The target was ATP phosphoribosyltransferase from Acidobacteriota.

Target sequence: MVTLALPKGRLFEPVTALLEQGGFSVAAALRSNPRRLVLEDGELRVVVVKDADVPAYVSQGVADGGFVGLDHILEAGADLLRLRRFSFGQCRMCLLARGDRPVPSMTKPFRLATKYPRLAQKLLRQRGLWAEVVPLAGSVELAATLDLAPLVLDLVETGTTLRENGLMIVETWLSVAPYFVANRGSWATGFEALRAVLHRLGGGHEELSDH

Starting minibinder sequence: SFLDEADIDELIELVEKSDYSEKVKEAVKKILKSGPFKKAFKKIAKAVKGKKTVKGKKQAALLILMEFAKELGYEELLPALGDAVRKLIKKKSQ

The predicted pose of the binder on its target:
Amino acid sequence: MVTLALPKGRLFEPVTALLEQGGFSVAAALRSNPRRLVLEDGELRVVVVKDADVPAYVSQGVADGGFVGLDHILEAGADLLRLRRFSFGQCRMCLLARGDRPVPSMTKPFRLATKYPRLAQKLLRQRGLWAEVVPLAGSVELAATLDLAPLVLDLVETGTTLRENGLMIVETWLSVAPYFVANRGSWATGFEALRAVLHRLGGGHEELSDH
Amino acid sequence: SFLDEADIDELIELVEKSDYSEKVKEAVKKILKSGPFKKAFKKIAKAVKGKKTVKGKKQAALLILMEFAKELGYEELLPALGDAVRKLIKKKSQ
């Protein structure tokens, strides 16, 4: 029995489709039971959790593996293995500003609003920038439009919502891909079952990260 | 010893026969031929020698592979590396 942490958000549908393509009966059970947070069917148990919580469920061993974007992996800083990068669900972690005024200067300390305060601090450090990070649970677009912060760090897929709220991309700081992540202990003690699950998730859709 | 450096050639053959993509096979074979992997394989050979069961040998090898891959940035290749090493240990135990 392998336990997988499934994300509720933008990755839920493509991950469910991936499980279906792999022949896992739990995919149909998920679709028939959209309010269920824990499902067992066949060889899998799935727990449906917030995207941001997937790293914790996997690193703490509640789940043997899970699906989650690089944004949440890096934000959590959890001790886990990134065993496969997927080609679906690609997006970018971008620095955003209001489009109706000049780009704010970053040569002096500034405020940066984000749902990813730990990742933001890491990326700022890498770039030699000083910022007061303002952590938000959501609606980071409002932080810019209501002048809570001149700059925002958030995910961008197409940019449609961004432009509808009068924002522009200043810089792209990180490419974000979804991963299959695994618990370190489960890797060694449950390798056969975990490997069999990975094998069924479509070998032709594997991508290798640049190293 | 149970494993030695000559068994790396068998690992390469096991990878060639696997169902992984050609991109994954090529990446894994390059690692298997590398100096860092030869050092890791010596650690694997030493660790599995001290284990009495096939299960114990496989787990010891997989743990060393995990640390090697994390340290060098090859985590995405762990399934292929692990599968090959696991199969080698099973074959050598028969």

All structures and binding outcomes described here were computed, not measured.

The first step, L62A+E76S, scored far below its parent, the starting design. In the parent, binder L62 lay against target W187 and F191, while binder E76 touched target L83 and L208 and hydrogen-bonded to S209. Shortening both side chains probably weakened two separate footholds, and the variant could not be placed reliably on the target.

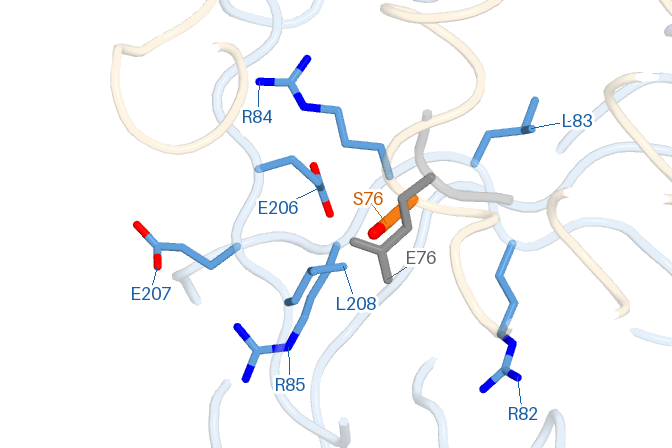
E76S is shown with target R82 to R85 and E206 to L208, with the old side chain gray, the new one orange and target residues blue. Throughout, dashed lines are the polar contacts of just the one model drawn; the text follows the consensus of the predictions, so the two can differ.

V24Q+G73T gave a poorer predicted binder. Binder V24 had grazed target E206 and L208, and the backbone of binder G73 had hydrogen-bonded to target H211. Neither replacement kept a lasting contact. Elsewhere, binder L62 lost its hold on target W187, and binder Y20 its hydrogen bond to target R195.

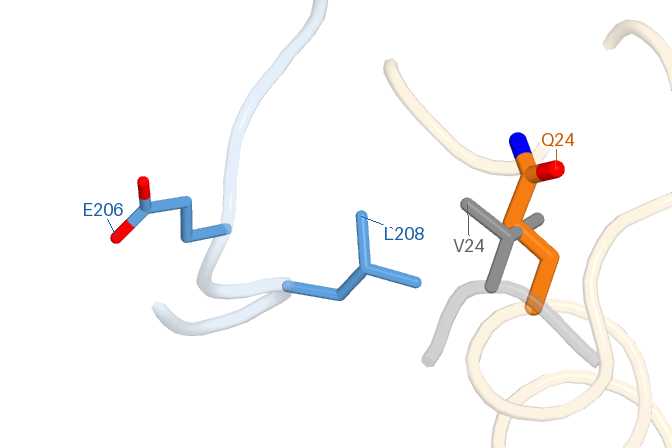
V24Q is shown beside target E206 and L208.

K70N+R86E was predicted to be very harmful, leaving no dependable binding mode. Binder K70 had hydrogen-bonded to the backbone of target L80, which a shorter asparagine might not reach. Binder R86 had formed a salt bridge with target E192, so glutamate may have turned attraction into repulsion.

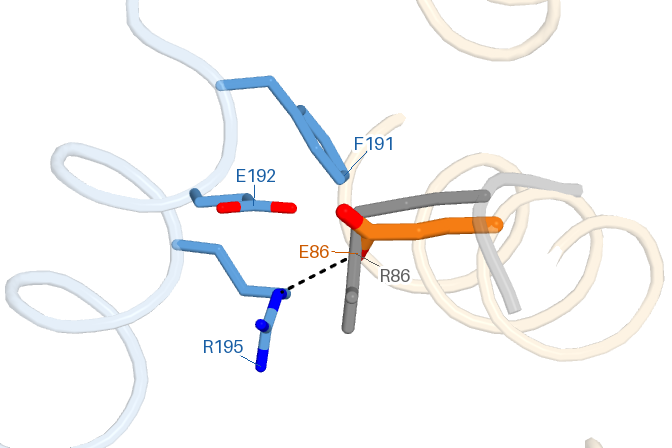
R86E is shown with target F191, E192 and R195.

G82Y+R86E also fell far below the parent, with no trustworthy placement. Alongside the same charge reversal, it put a large ring where binder G82 had just brushed target W187 and F191. Crowding was plausible, but could not be separated from the effect of charge.

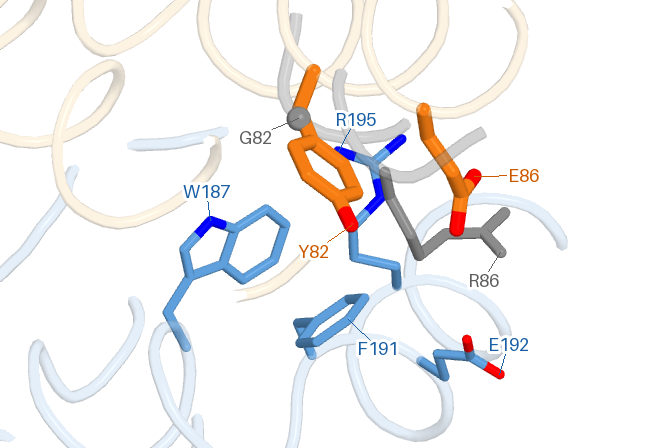
G82Y and R86E are shown with target W187, F191, E192 and R195.

V24K+E76D scored above the parent and took its place. Where valine had made only glancing contact, binder K24 formed a salt bridge with target E206 and rested on L208, despite the positive charge of target R84 nearby. Binder D76 gave up the glutamate's packing but kept its hydrogen bonds to target S209 and added one to H211, which binder L77 now also touched. Together, the changes seemed to secure the target's C-terminal tail.

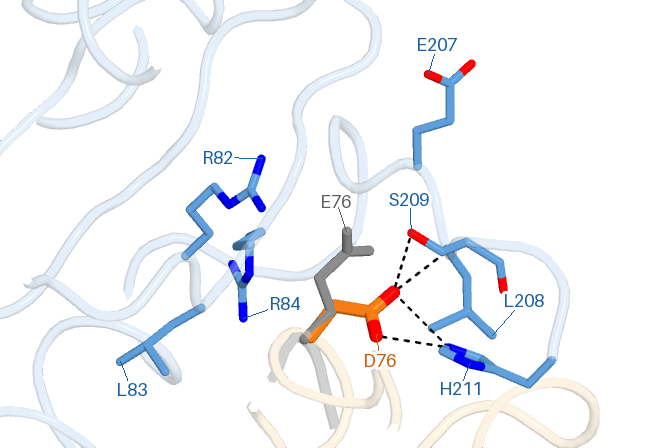
E76D is shown with target R82 to R84, E207 to S209 and H211.

Built on that new parent, D19L+Q59T+L62F was a much poorer predicted binder and found no convincing position. Binder D19 had only skimmed target H199, and binder Q59 target A188 and T189, whereas binder L62 had pressed against target F191. A rigid phenylalanine may have fitted badly there, though the other changes could have contributed.

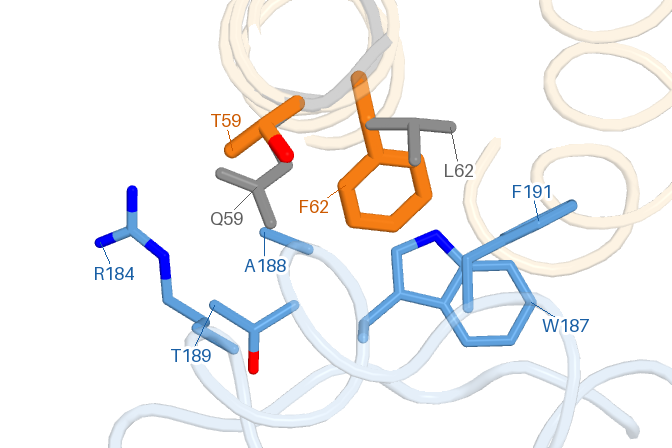
L62F and Q59T are overlaid on the parent's pose near target R184, W187, A188, T189 and F191.

The next step, L62M+L63A+L77T, scored far below the parent. The three binder leucines had covered target F191, A188, and L208 with H211, respectively. Replacing them with a more flexible, a smaller and a more polar side chain probably eroded hydrophobic packing in several places, and no reliable complex emerged.

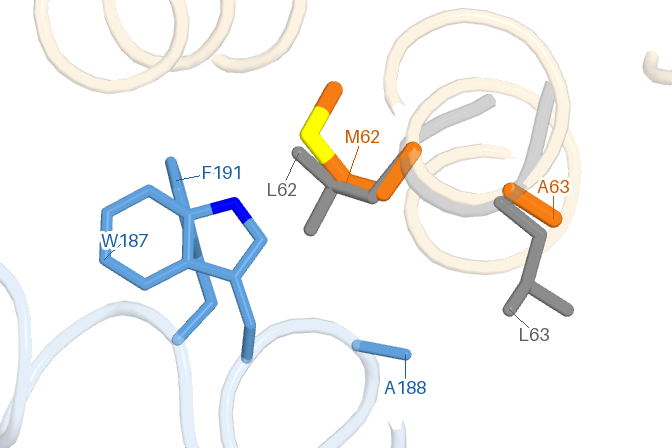
L62M and L63A are shown with target W187, A188 and F191.

L62R+D76E+P79V was predicted to be helpful, and all three changes were carried forward. Binder R62 kept the leucine's contact with target F191, leaned on W187, and hydrogen-bonded to the backbone of W187 and A188. Arginine can suit such a site because its stem packs like a hydrocarbon while its tip donates hydrogen bonds. The restored binder E76 reached target R85 and Y179, hydrogen-bonding to Y179 as well as S209. Binder V79 sat against target W187 and R195, where proline had met L83 and L198. No single change could be credited, but the return to glutamate hinted that aspartate had not been essential to the earlier gain.

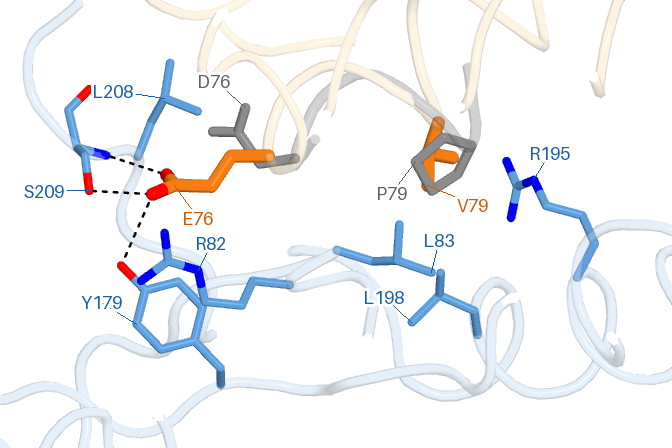
D76E and P79V are shown with target R82, L83, Y179, R195, L198, L208 and S209.

D83W+R86W made a far poorer predicted binder than this parent, with no credible docked arrangement. Binder D83 had been salt-bridged to target R195, and binder R86 had lain on target F191, close to the like charge of R195. The tryptophans removed that possible repulsion, but sacrificed the salt bridge and may have been too bulky.

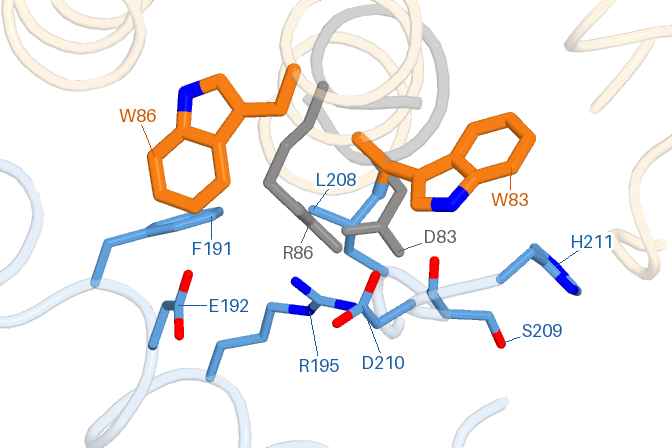
D83W and R86W are shown with target F191, E192, R195 and L208 to H211.

K23E+K70A+E75D was predicted to do great harm. Each change cost a salt bridge: binder K23 with target D210, binder K70 with target D79, and binder E75 with target R82. Of the new residues, E23 made no persistent contact, A70 scarcely reached target R184, and D75 merely rested on target L81 and R82. The binder shifted, and its E67 also lost a salt bridge with target R184, suggesting that these charge pairs had helped hold it in register.

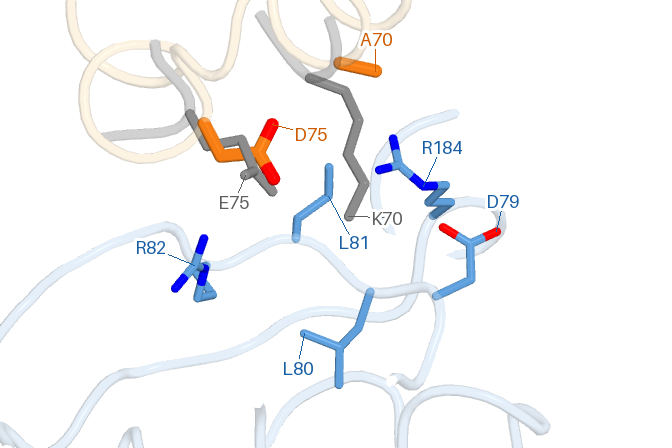
E75D and K70A are shown with target D79 to R82 and R184.

V79F+R86E scored below the parent. Binder F79 added target F191, L194 and L198 to the valine's contacts, but binder R62 lost its grip on target W187. Binder E86 stayed on target F191 while bringing its negative charge near E192. Repulsion or the disturbance of R62 may have outweighed any benefit from the extra packing.

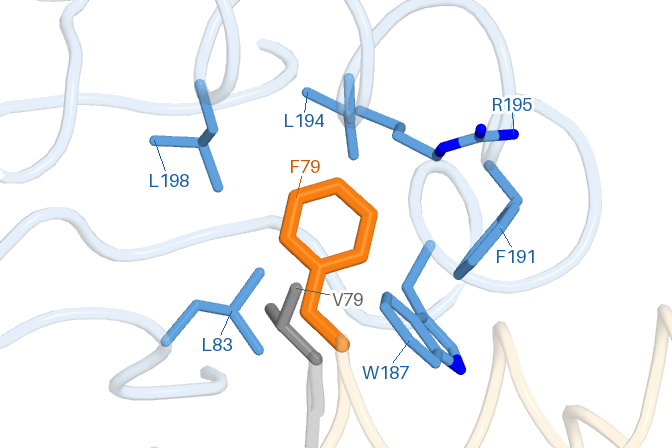
V79F is shown among target L83, W187, F191, L194, R195 and L198.

With Y20W+E76L, predicted binding dropped sharply, and the binder's position became uncertain. Binder Y20 had by now only grazed target R195, while binder E76 had hydrogen-bonded to target Y179 and S209. A leucine side chain cannot make those bonds, which made it the likelier cause.

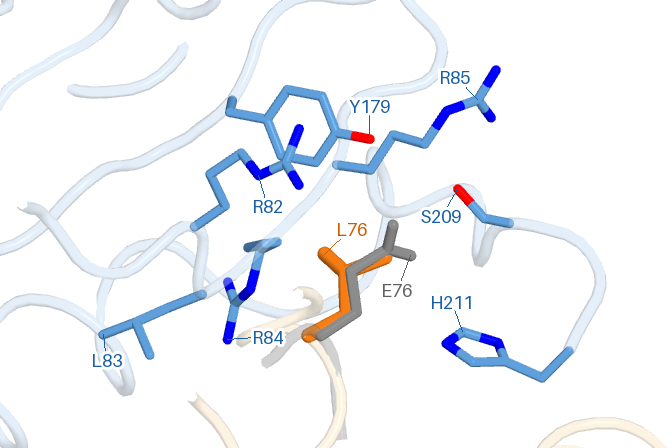
E76L is overlaid on the parent's pose near target R82 to R85, Y179, S209 and H211.

Q59E+E76L+V79F likewise scored far below the parent and yielded no dependable structure of the complex. It again removed the polar side chain at binder position 76, while enlarging binder V79 beside target W187 and R195 and adding a charge near target A188 and T189. This strengthened the suspicion of E76L without isolating it.

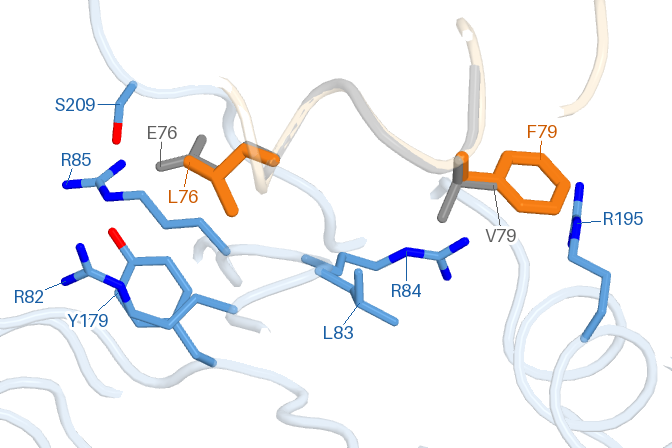
E76L and V79F are overlaid on the parent's pose near target R82 to R85, Y179, R195 and S209.

R62Q+E75M+V79T was a much poorer predicted binder and docked differently. Binder Q62 and T79 hydrogen-bonded to target Q60, the former also touching target V62, while binder M75 found no stable partner. Losing the arginine's bonds to the target backbone and the salt bridge to target R82 may have released the original site.

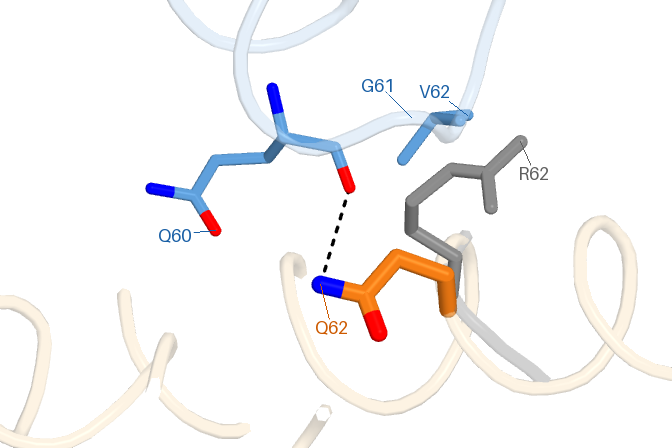
R62Q is shown near target Q60, G61 and V62, with the parent overlaid on the variant's pose.

G82T+D83E+R86H scored above the parent and replaced it. Binder T82 nestled against target W187 and F191, where glycine had made no lasting contact. Binder E83 preserved the salt bridge to target R195 and, being longer, also packed against it. Binder H86 stayed on target F191 without holding a full positive charge beside R195. Modest space filling and reduced repulsion could both have contributed.

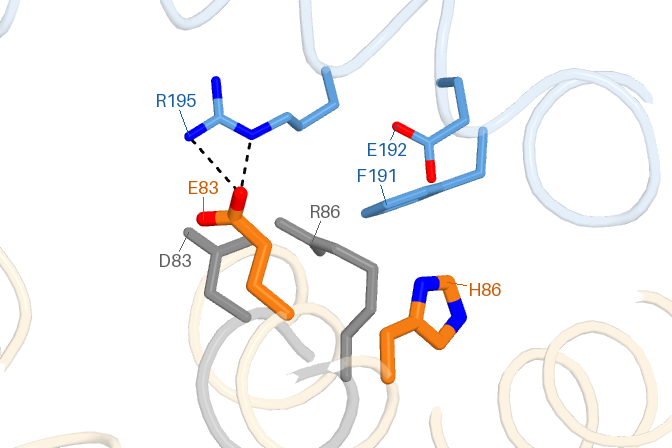
R86H and D83E are shown with target F191, E192 and R195.

R62F+E75N+H86N was predicted to be severely harmful, and no placement was convincing. Phenylalanine could not reproduce the hydrogen bonds from binder R62 to the backbone of target W187 and A188. The asparagines removed the charge that paired binder E75 with target R82 and the ring that binder H86 laid on target F191. Any of these losses might have been responsible.

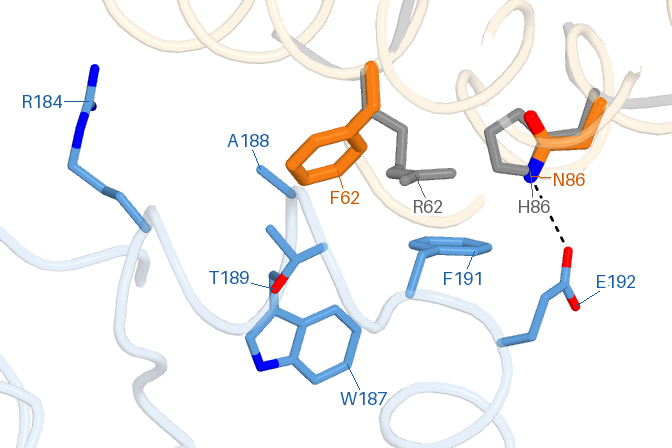
R62F and H86N are shown with target R184, W187, A188, T189, F191 and E192.

The best design overall came from the G82T+D83E+R86H step. It carried V24K+L62R+P79V+G82T+D83E+R86H relative to the start and was a far better predicted binder, with a confidently modelled interface.

Final sequence: SFLDEADIDELIELVEKSDYSEKKKEAVKKILKSGPFKKAFKKIAKAVKGKKTVKGKKQAARLILMEFAKELGYEELLVALTEAVHKLIKKKSQ

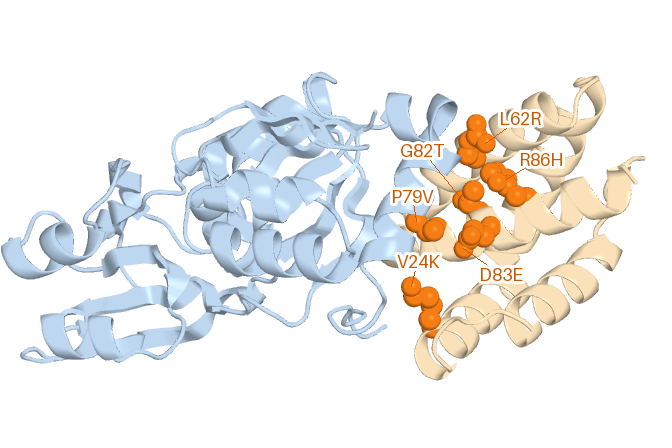
The whole final complex is shown with the target pale blue, the binder pale orange and the side chains that differ from the start as orange spheres.

The predictions favored a binder that covered target L81, L83, W187 and F191 with medium-sized side chains, supplied by binder M66, L78, V79, T82 and H86. Beside these, they favored arginine at binder position 62, able both to pack and to bond to the target backbone. At the target's tail, they favored binder K23, K24 and L77 against target L208, and an acidic residue at binder position 76 to hydrogen-bond with target S209. Complementary charges completed the interface, with binder K24, E67, K70, E75 and E83 meeting target E206, R184, D79, R82 and R195, respectively.

The predictions disfavored combinations that broke those charge pairs, trimmed the interface leucines, removed the acid at binder position 76, put glutamate at 86, or placed large aromatic residues at 62, 79, 82, 83 or 86. Because every step combined changes, these preferences for individual positions remained inferences.